The target is the acetolactate synthase small subunit from Actinomycetota.

Target sequence: MSAHTISVRLENRPGALARVSQLFSRRGYNIQSLAVGPTERPDISRLTLRVDCSEHSLEQIEKQMHKLVNVLRVTELRPDEAVERELALITVSVATDRRAELVALSQVAGAQVADIGRDAITFEFVGRPDQVEAFEELVRPYGVRELVRTGRVGLRRPSATARGAQPSVNV

Starting minibinder sequence: MEEMLEALRAAIEIGATSYAVNMQGASHADQVRIIKVLAEFTPRPRSGPTVTRIKEFEHDGVQFFLTYTYNADDDDDDDN

Structure prediction before any mutation:
């Protein structure tokens, strides 16, 4: 797999992201998406990156990020160790005689109707990236007119086993 | 691209609590231009309900999506 998700905690202060920007510019890392926002601590931000590691190894990227003075923590979010979510807005073309069918389908899939027009419906879907892709495929036969995906955010699961942890060995 | 970069700067000026950019398929040069605007960003802490805006742009056949969130209280209802 060439794409990986990295979560970076960094100081929430002017100039902190500038060092990240300079690193990515110098190294030529291929970023598919990024998200940045506050955390539970107002002095700490979280940056969530989706990076293509076909030309640069994940280990190289993580090591370089760790060297930055304002970066406090760098963690890979593996799919089985993370909660990941993405919002999508999807406008689907629909003939008047197929509208009720499409709405019923979307309700079963867990999508929300955001707007109904004369010849199209806009849906809102929040889910894992794979669920967003599945919903897109589900409505594709009707005709996807427009699609907006925000890019994923993620947190390591509290239930995930700590990396490098060893089980206790009893006598 | 300039329209995309201006939207990113506007999100920073409104005092966004967060933003996200989907730039899958973008050239490295375009990625660098977007990430350099990131250097100007300092997320504002969330203070209550938020408003989310989504913007779409096309450049060189690549679709870019910008999402940003800001505090609803920053929409001052008082008239001047």
């Amino acid at each position: 797999m060439s794409a990986h998700t990295i979560s970076v905690r960094l100081e929430n202060r002017p100039g902190a992201l500038a060092r990240v920007s300079q690193l990515f510019s110098r190294r030529g890392y291929n970023i598919q998406s990024l998200a940045v926002g506050p955390t539970e601590r107002p002095d700490i931000s979280r940056l969530t990156l989706r990076v293509d590691c076909s030309e640069h190894s994940l280990e190289q990227i993580e090591k370089q990020m760790h060297k930055l003075v304002n970066v406090l923590r760098v963690t890979e979010l593996r799919p089985d160790e993370a909660v990941e979510r993405e919002l999508a807005l999807i406008t689907v073309s629909v003939a008047t005689d197929r509208r009720a069918e499409l709405v019923a389908l979307s309700q079963v899939a867990g999508a929300q109707v955001a707007d109904i027009g004369r010849d199209a419906i806009t849906f809102e879907f929040v889910g894992r990236p794979d669920q967003v892709e599945a919903f897109e495929e589900l409505v594709r036969p009707y005709g996807v007119r427009e699609l907006v995906r925000t890019g994923r955010v993620g947190l390591r699961r509290p239930s995930a086993t700590a990396r490098g942890a060893q089980p206790s060995v009893n006598v | 691209m300039e329209e995309m970069l201006e939207a990113l700067r506007a999100a920073i000026e409104i005092g966004a609590t967060s933003y996200a950019v989907n730039m899958q398929g973008a050239s490295h040069a375009d990625q660098v231009r977007i990430i350099k605007v990131l250097a100007e960003f300092t997320p504002r802490p969330r203070s209550g309900p938020t408003v989310t805006r989504i913007k779409e742009f096309e450049h060189d056949g690549v679709q870019f999506f910008l999402t940003y969130t800001y505090n609803a209280d920053d929409d001052d209802d008082d008239d001047n």

All structures and effects on binding described here are computed predictions, not measurements.

If you make p.Pro43Ala in this binder, predicted binding to the target stays about the same. Pro43, in a binder loop, hydrogen-bonds through its backbone to target Asn12 and rests against target Gly37. Alanine keeps both contacts and also meets target Pro38, which suggests that the proline ring is dispensable. The starting design remains the running best.

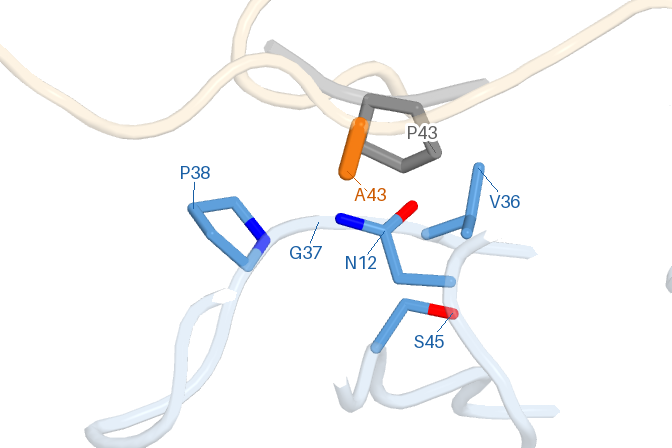
The p.Pro43Ala site, with the old side chain in gray, the new one in orange, and target residues including Asn12, Gly37 and Pro38 in blue. Only one of the repeated predictions is pictured each time, with dashes for its possible hydrogen bonds; a bond that most other predictions lack is treated as absent in the text.

The predicted effect of p.Met23Tyr/p.Phe41Tyr on binding is detrimental. In the running best, binder loop residue Met23 lies against target Ile31 and pairs its backbone with target Gln32, while Phe41, in another binder loop, covers target Leu17 and Val36. The variant cannot be placed reliably on the target. These nonpolar patches may accommodate a tyrosine hydroxyl poorly, but the two edits cannot be separated, and neither is kept.

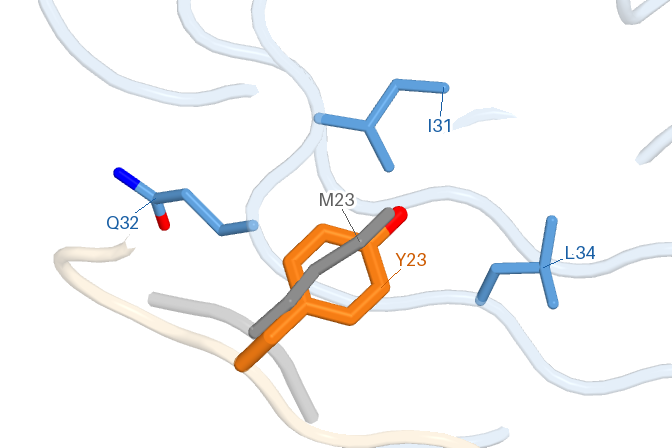
The p.Met23Tyr edit beside target Ile31, Gln32 and Leu34.

Judged against the running best, p.Ser18Lys/p.Asn22Asp confers diminished predicted binding. Both positions are on the binder's first strand, where Ser18 only grazes target Val36 to Pro38 and Asn22 hydrogen-bonds to the backbone of target Arg149. Aspartate lacks the amide hydrogens that asparagine can donate, so it may forfeit that bond, although the variant yields no dependable arrangement in which to check. The pair is dropped.

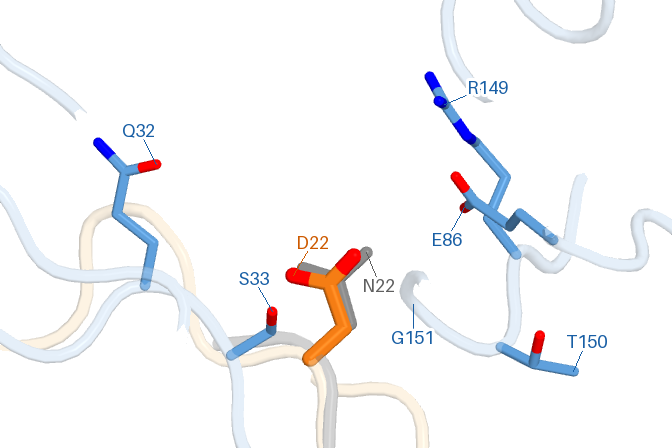
The p.Asn22Asp edit, with target residues including Glu86, Arg149 and Thr150.

For p.Tyr19Ile, predicted binding to the target is much higher. Tyr19, on the binder's first strand, pairs its backbone with target Val36 and also presses against that residue. Isoleucine retains only the backbone bond, and elsewhere a close approach of like charges, binder Glu56 and target Glu146, disappears. The local contacts do not explain so large a gain, though a β-branched residue may stabilize the strand conformation needed for pairing. This variant becomes the running best.

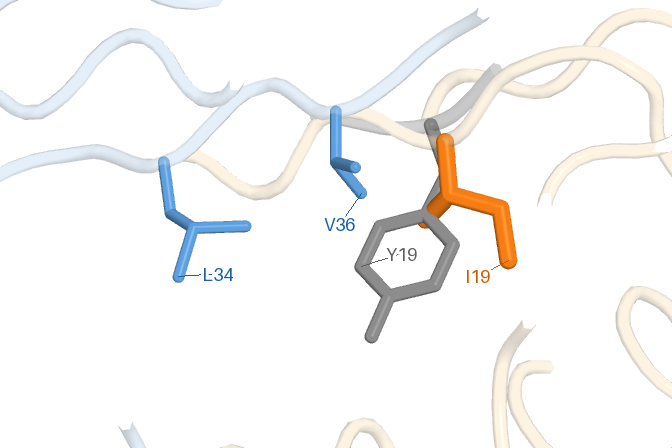
The p.Tyr19Ile edit near target Leu34 and Val36.

Introduced into the running best, p.Glu56Gln/p.Phe65Thr produces a gain in modelled binding. On the binder's second strand, Glu56 hardly reaches the target, whereas Gln56 hydrogen-bonds to the backbone of target Leu147 and sits against target Val148. On the third strand, Thr65 preserves the phenylalanine's contact with target Val148 and adds one with Arg149. A neutral hydrogen-bond donor and a smaller neighbor plausibly fit this target strand better, though their separate contributions are unknown. Both edits are carried forward.

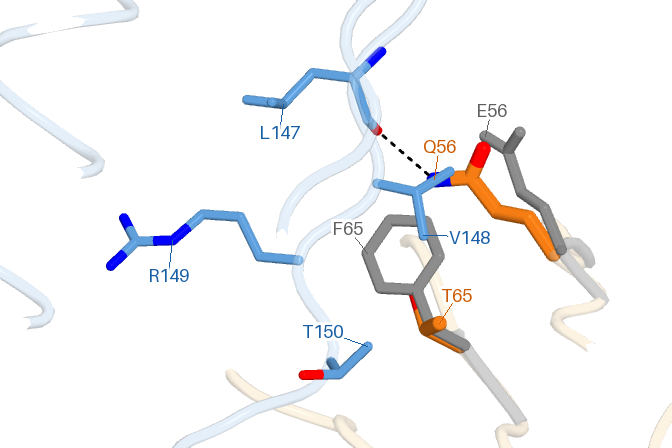
The p.Glu56Gln/p.Phe65Thr edits along target Leu147, Val148, Arg149 and Thr150.

If p.Ala39Gln is engineered into this binder, the target is expected to find it an essentially unchanged partner. Position 39, on the binder's second helix, touches target Ala18 with either side chain, while binder Pro43 trades packing against target Asn12 for Val36. The added amide finds no hydrogen-bond partner, so it seems to be tolerated without contributing. Ala39 stays.

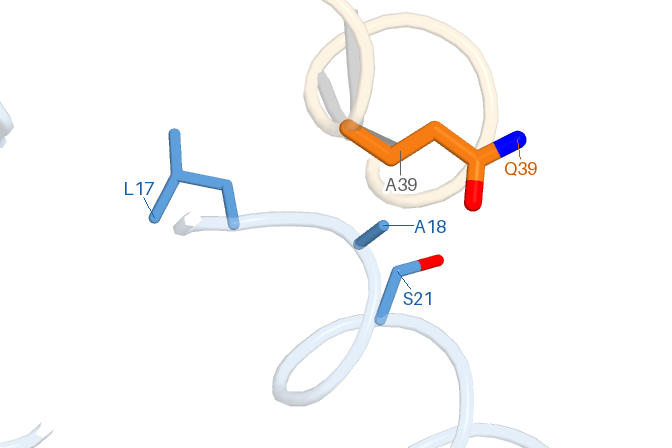
The p.Ala39Gln edit facing target Leu17, Ala18 and Ser21.

If you make p.Gln31Arg/p.Ala39Gly in this binder, predicted binding goes down sharply. Gln31, on the binder's second helix, nestles against target Asn30 and Ile31, hydrogen-bonding to the former and to the backbone of the latter, while binder Ala39 meets target Ala18. The variant has no trustworthy modelled placement. Arginine may be unable to reproduce the amide's bonding, and glycine may loosen the helix. Either could be responsible, and neither is retained.

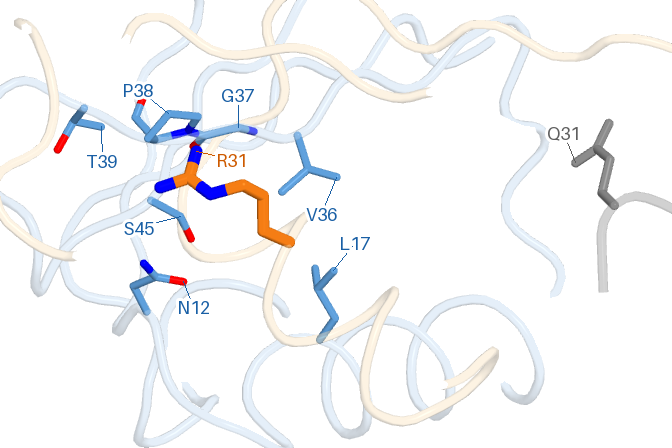
The p.Gln31Arg edit, with the variant laid onto the earlier design's pose and target residues including Asn12, Leu17 and Val36 drawn.

The computed effect of p.Ala20Val/p.Ile35Leu on binding is favorable. On the binder's first strand, Val20 keeps the alanine's contact with target Ala35 and extends to target Gly151, which binder Asn22 no longer lies against. On the second helix, Leu35 repeats the isoleucine's contacts with target Ser21 and Ile31, including the backbone hydrogen bond to Ser21. Valine's extra reach and preference for strands offer an explanation, but the leucine may contribute too. Both edits enter the running best.

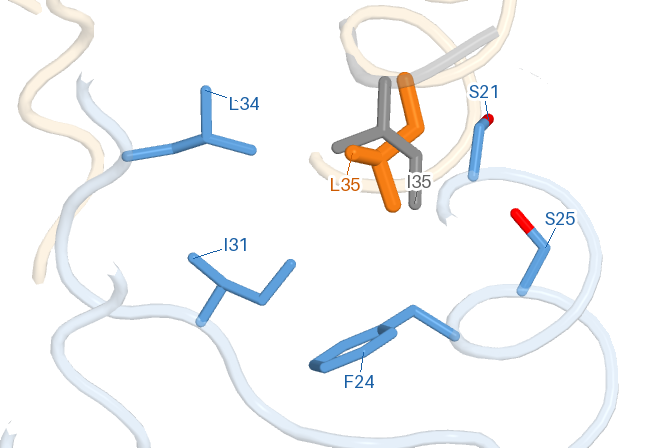
The p.Ile35Leu edit among target Ser21, Phe24, Ser25, Ile31 and Leu34.

Judged against the running best, p.Gln31Val/p.Ile54Ser confers greatly diminished predicted binding. Binder Val31 still touches target Ile31, but the glutamine's hydrogen bonds and its packing against target Asn30 are gone. On the binder's second strand, Ser54 gives up the isoleucine's contact with target Thr150 and only brushes Val148, against which binder Gln56 also stops packing. The loss probably reflects missing hydrogen bonds, reduced nonpolar contact or both, and the variant is set aside.

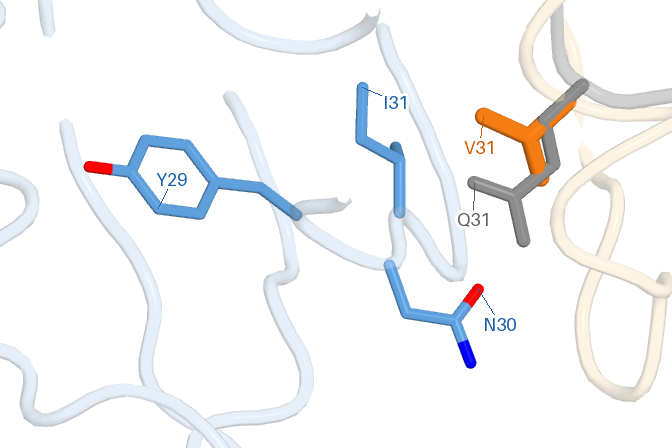
The p.Gln31Val edit next to target Tyr29, Asn30 and Ile31.

For p.Leu35His, modelled binding to the target is roughly steady. The histidine on the binder helix stays against target Ser21 and Ile31 and reaches target Phe24, but the backbone hydrogen bond to Ser21 is lost, as is the packing of binder Gln31 against target Ile31. These changes appear to offset one another, and the running best keeps Leu35.

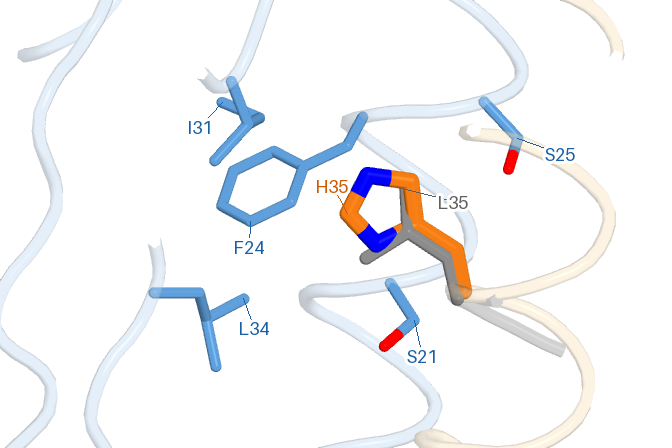
The p.Leu35His edit, with target residues including Ser21, Phe24 and Ile31.

Introduced into the running best, p.Thr17Ser/p.Leu38Phe produces a loss in predicted binding. Binder position 17, on the first strand, skims target Val36 to Pro38 with either residue. On the second helix, Leu38 contacts target Leu34, and Phe38 adds target Leu17 and Val36, so the contacts do not readily explain the loss. The ring may crowd the site, or serine may support the strand less well than β-branched threonine. Neither edit is adopted.

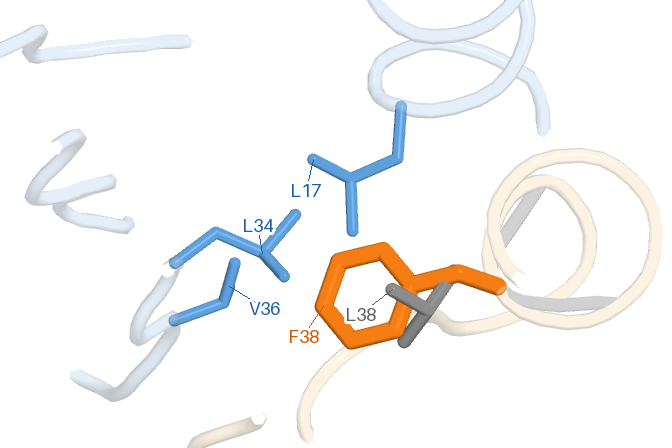
The p.Leu38Phe edit beside target Leu17, Leu34 and Val36.

If p.Gln24Asp is engineered into this binder, the target is predicted to find it much the same partner. Both residues at this binder loop position lie against target Gln32 and form a backbone-to-backbone hydrogen bond with it. That bond needs no particular side chain, which may be why a shorter, charged one is tolerated. The running best is unchanged.

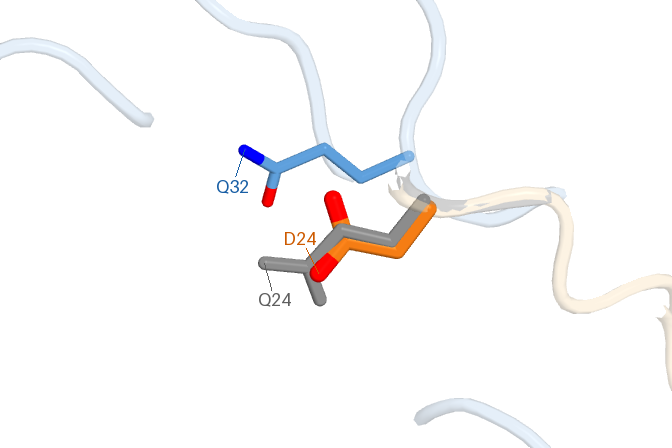
The p.Gln24Asp edit alongside target Gln32.

If you make p.Gln31Glu/p.Phe41Pro in this binder, computed binding goes down steeply. No reliable complex emerges, so only the former contacts offer guidance. Glutamate at binder position 31 has glutamine's shape but lacks its hydrogen-bond donor, which may matter beside target Asn30 and Ile31. Proline at binder position 41 removes the aromatic ring lying on target Leu17 and Val36 and constrains the loop. The share of each edit is unknown, and both are discarded.

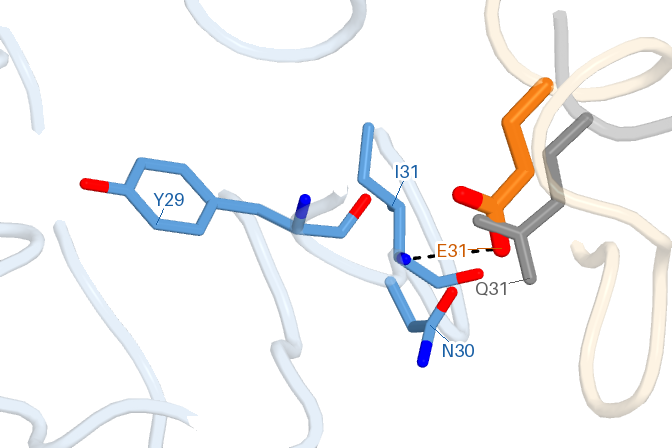
The p.Gln31Glu edit near target Tyr29, Asn30 and Ile31.

The predicted effect of p.Val32Gln on binding is about neutral. Val32, on the binder's second helix, rests on target Ser25, and glutamine keeps that contact while adding a hydrogen bond to the serine's backbone. Meanwhile, binder His28 shifts its packing from target Gly28 to Asn30, and binder Leu35 stops packing against target Ser21. The new bond may merely compensate for these adjustments. Val32 is retained.

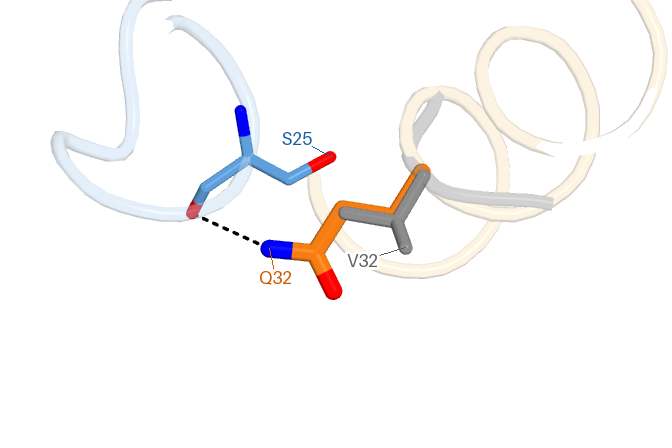
The p.Val32Gln edit facing target Ser25.

Judged against the running best, p.Asn22Asp/p.Gln24Glu confers much weaker modelled binding. Binder Asn22 hydrogen-bonds to the backbone of target Arg149 and touches Thr150, whereas Asp22 loses both interactions and meets target Ser33 instead. Binder Glu24 maintains the contacts with target Gln32. Since aspartate alone is tolerated at position 24, the missing donor at 22 is the likelier cause, although the combined negative charge may also matter. Neither edit is kept.

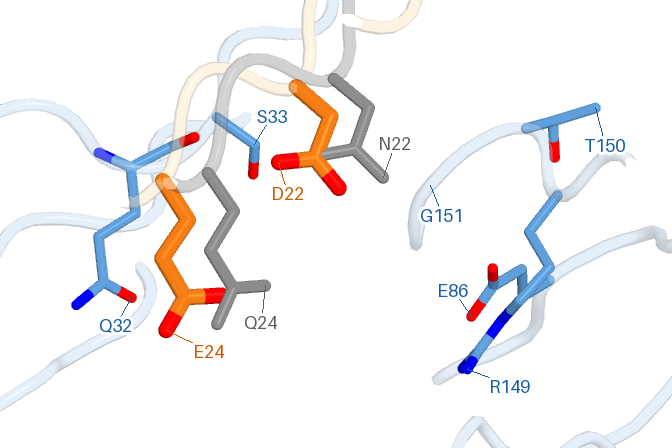
The p.Asn22Asp/p.Gln24Glu edits, with target residues including Gln32, Ser33, Arg149 and Thr150.

For p.Asn22Gln/p.Leu35Phe, predicted binding to the target is lower. Binder Gln22 retains an amide but loses the bond to target Arg149 and makes only glancing contacts, suggesting that side-chain length matters here. Binder Phe35 reaches target Phe24 and loses the backbone bond to target Ser21, much as histidine does without a net penalty. That comparison points toward position 22 without clearing the phenylalanine. The pair is not carried forward.

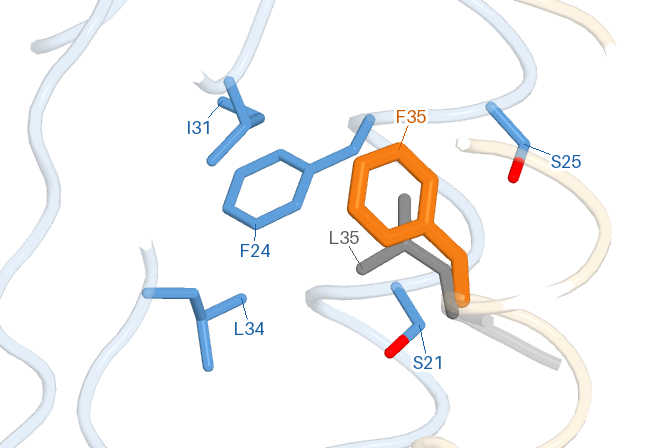
The p.Leu35Phe edit, with target residues including Ser21, Phe24 and Ile31.

The best design overall carries p.Tyr19Ile/p.Ala20Val/p.Ile35Leu/p.Glu56Gln/p.Phe65Thr. Its interface is modelled with confidence, and it is predicted to bind far better than the starting design.

Final sequence: MEEMLEALRAAIEIGATSIVVNMQGASHADQVRILKVLAEFTPRPRSGPTVTRIKQFEHDGVQFTLTYTYNADDDDDDDN

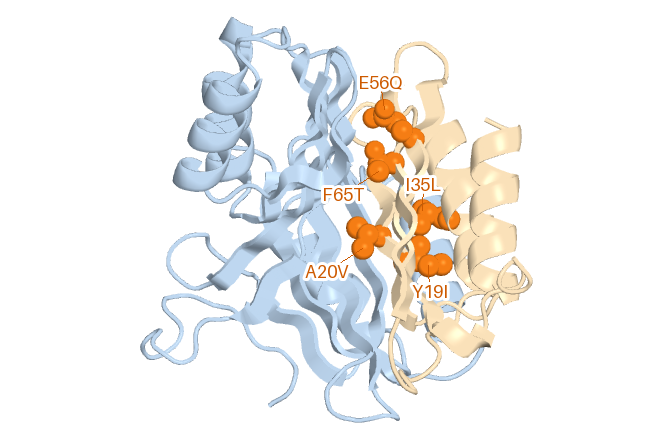
The whole final complex, with the target in pale blue, the binder in pale orange and the side chains that differ from the start as orange spheres.

The predictions favor a binder whose residues 19, 21, 23 and 24 pair through their backbones with the target strand running from Gln32 to Val36. Isoleucine in place of tyrosine at binder position 19 is the only edit that gives a gain when made alone, and valine at 20, also β-branched, belongs to a favorable pair. Along target Leu147 to Thr150, the predictions favor neutral polar binder residues that bond to the backbone, namely Asn22, Gln56 and Thr65, with nonpolar Ile54 alongside. On the binder's second helix and the loop after it, they favor the amide of Gln31 at target Asn30 and Ile31, and the nonpolar Leu35, Leu38 and Phe41 over target Leu17, Ile31, Leu34 and Val36.

Binder positions 24, 32, 35, 39 and 43 each accept a lone substitution with little predicted effect, even where it adds a contact. The edits most worth avoiding are replacements of binder Gln31 or Asn22, since every variant containing one fares worse, though always in company with a second edit. With the same caveat, the predictions disfavor tyrosine at binder position 23, phenylalanine at 38, tyrosine or proline at 41, and serine at 54.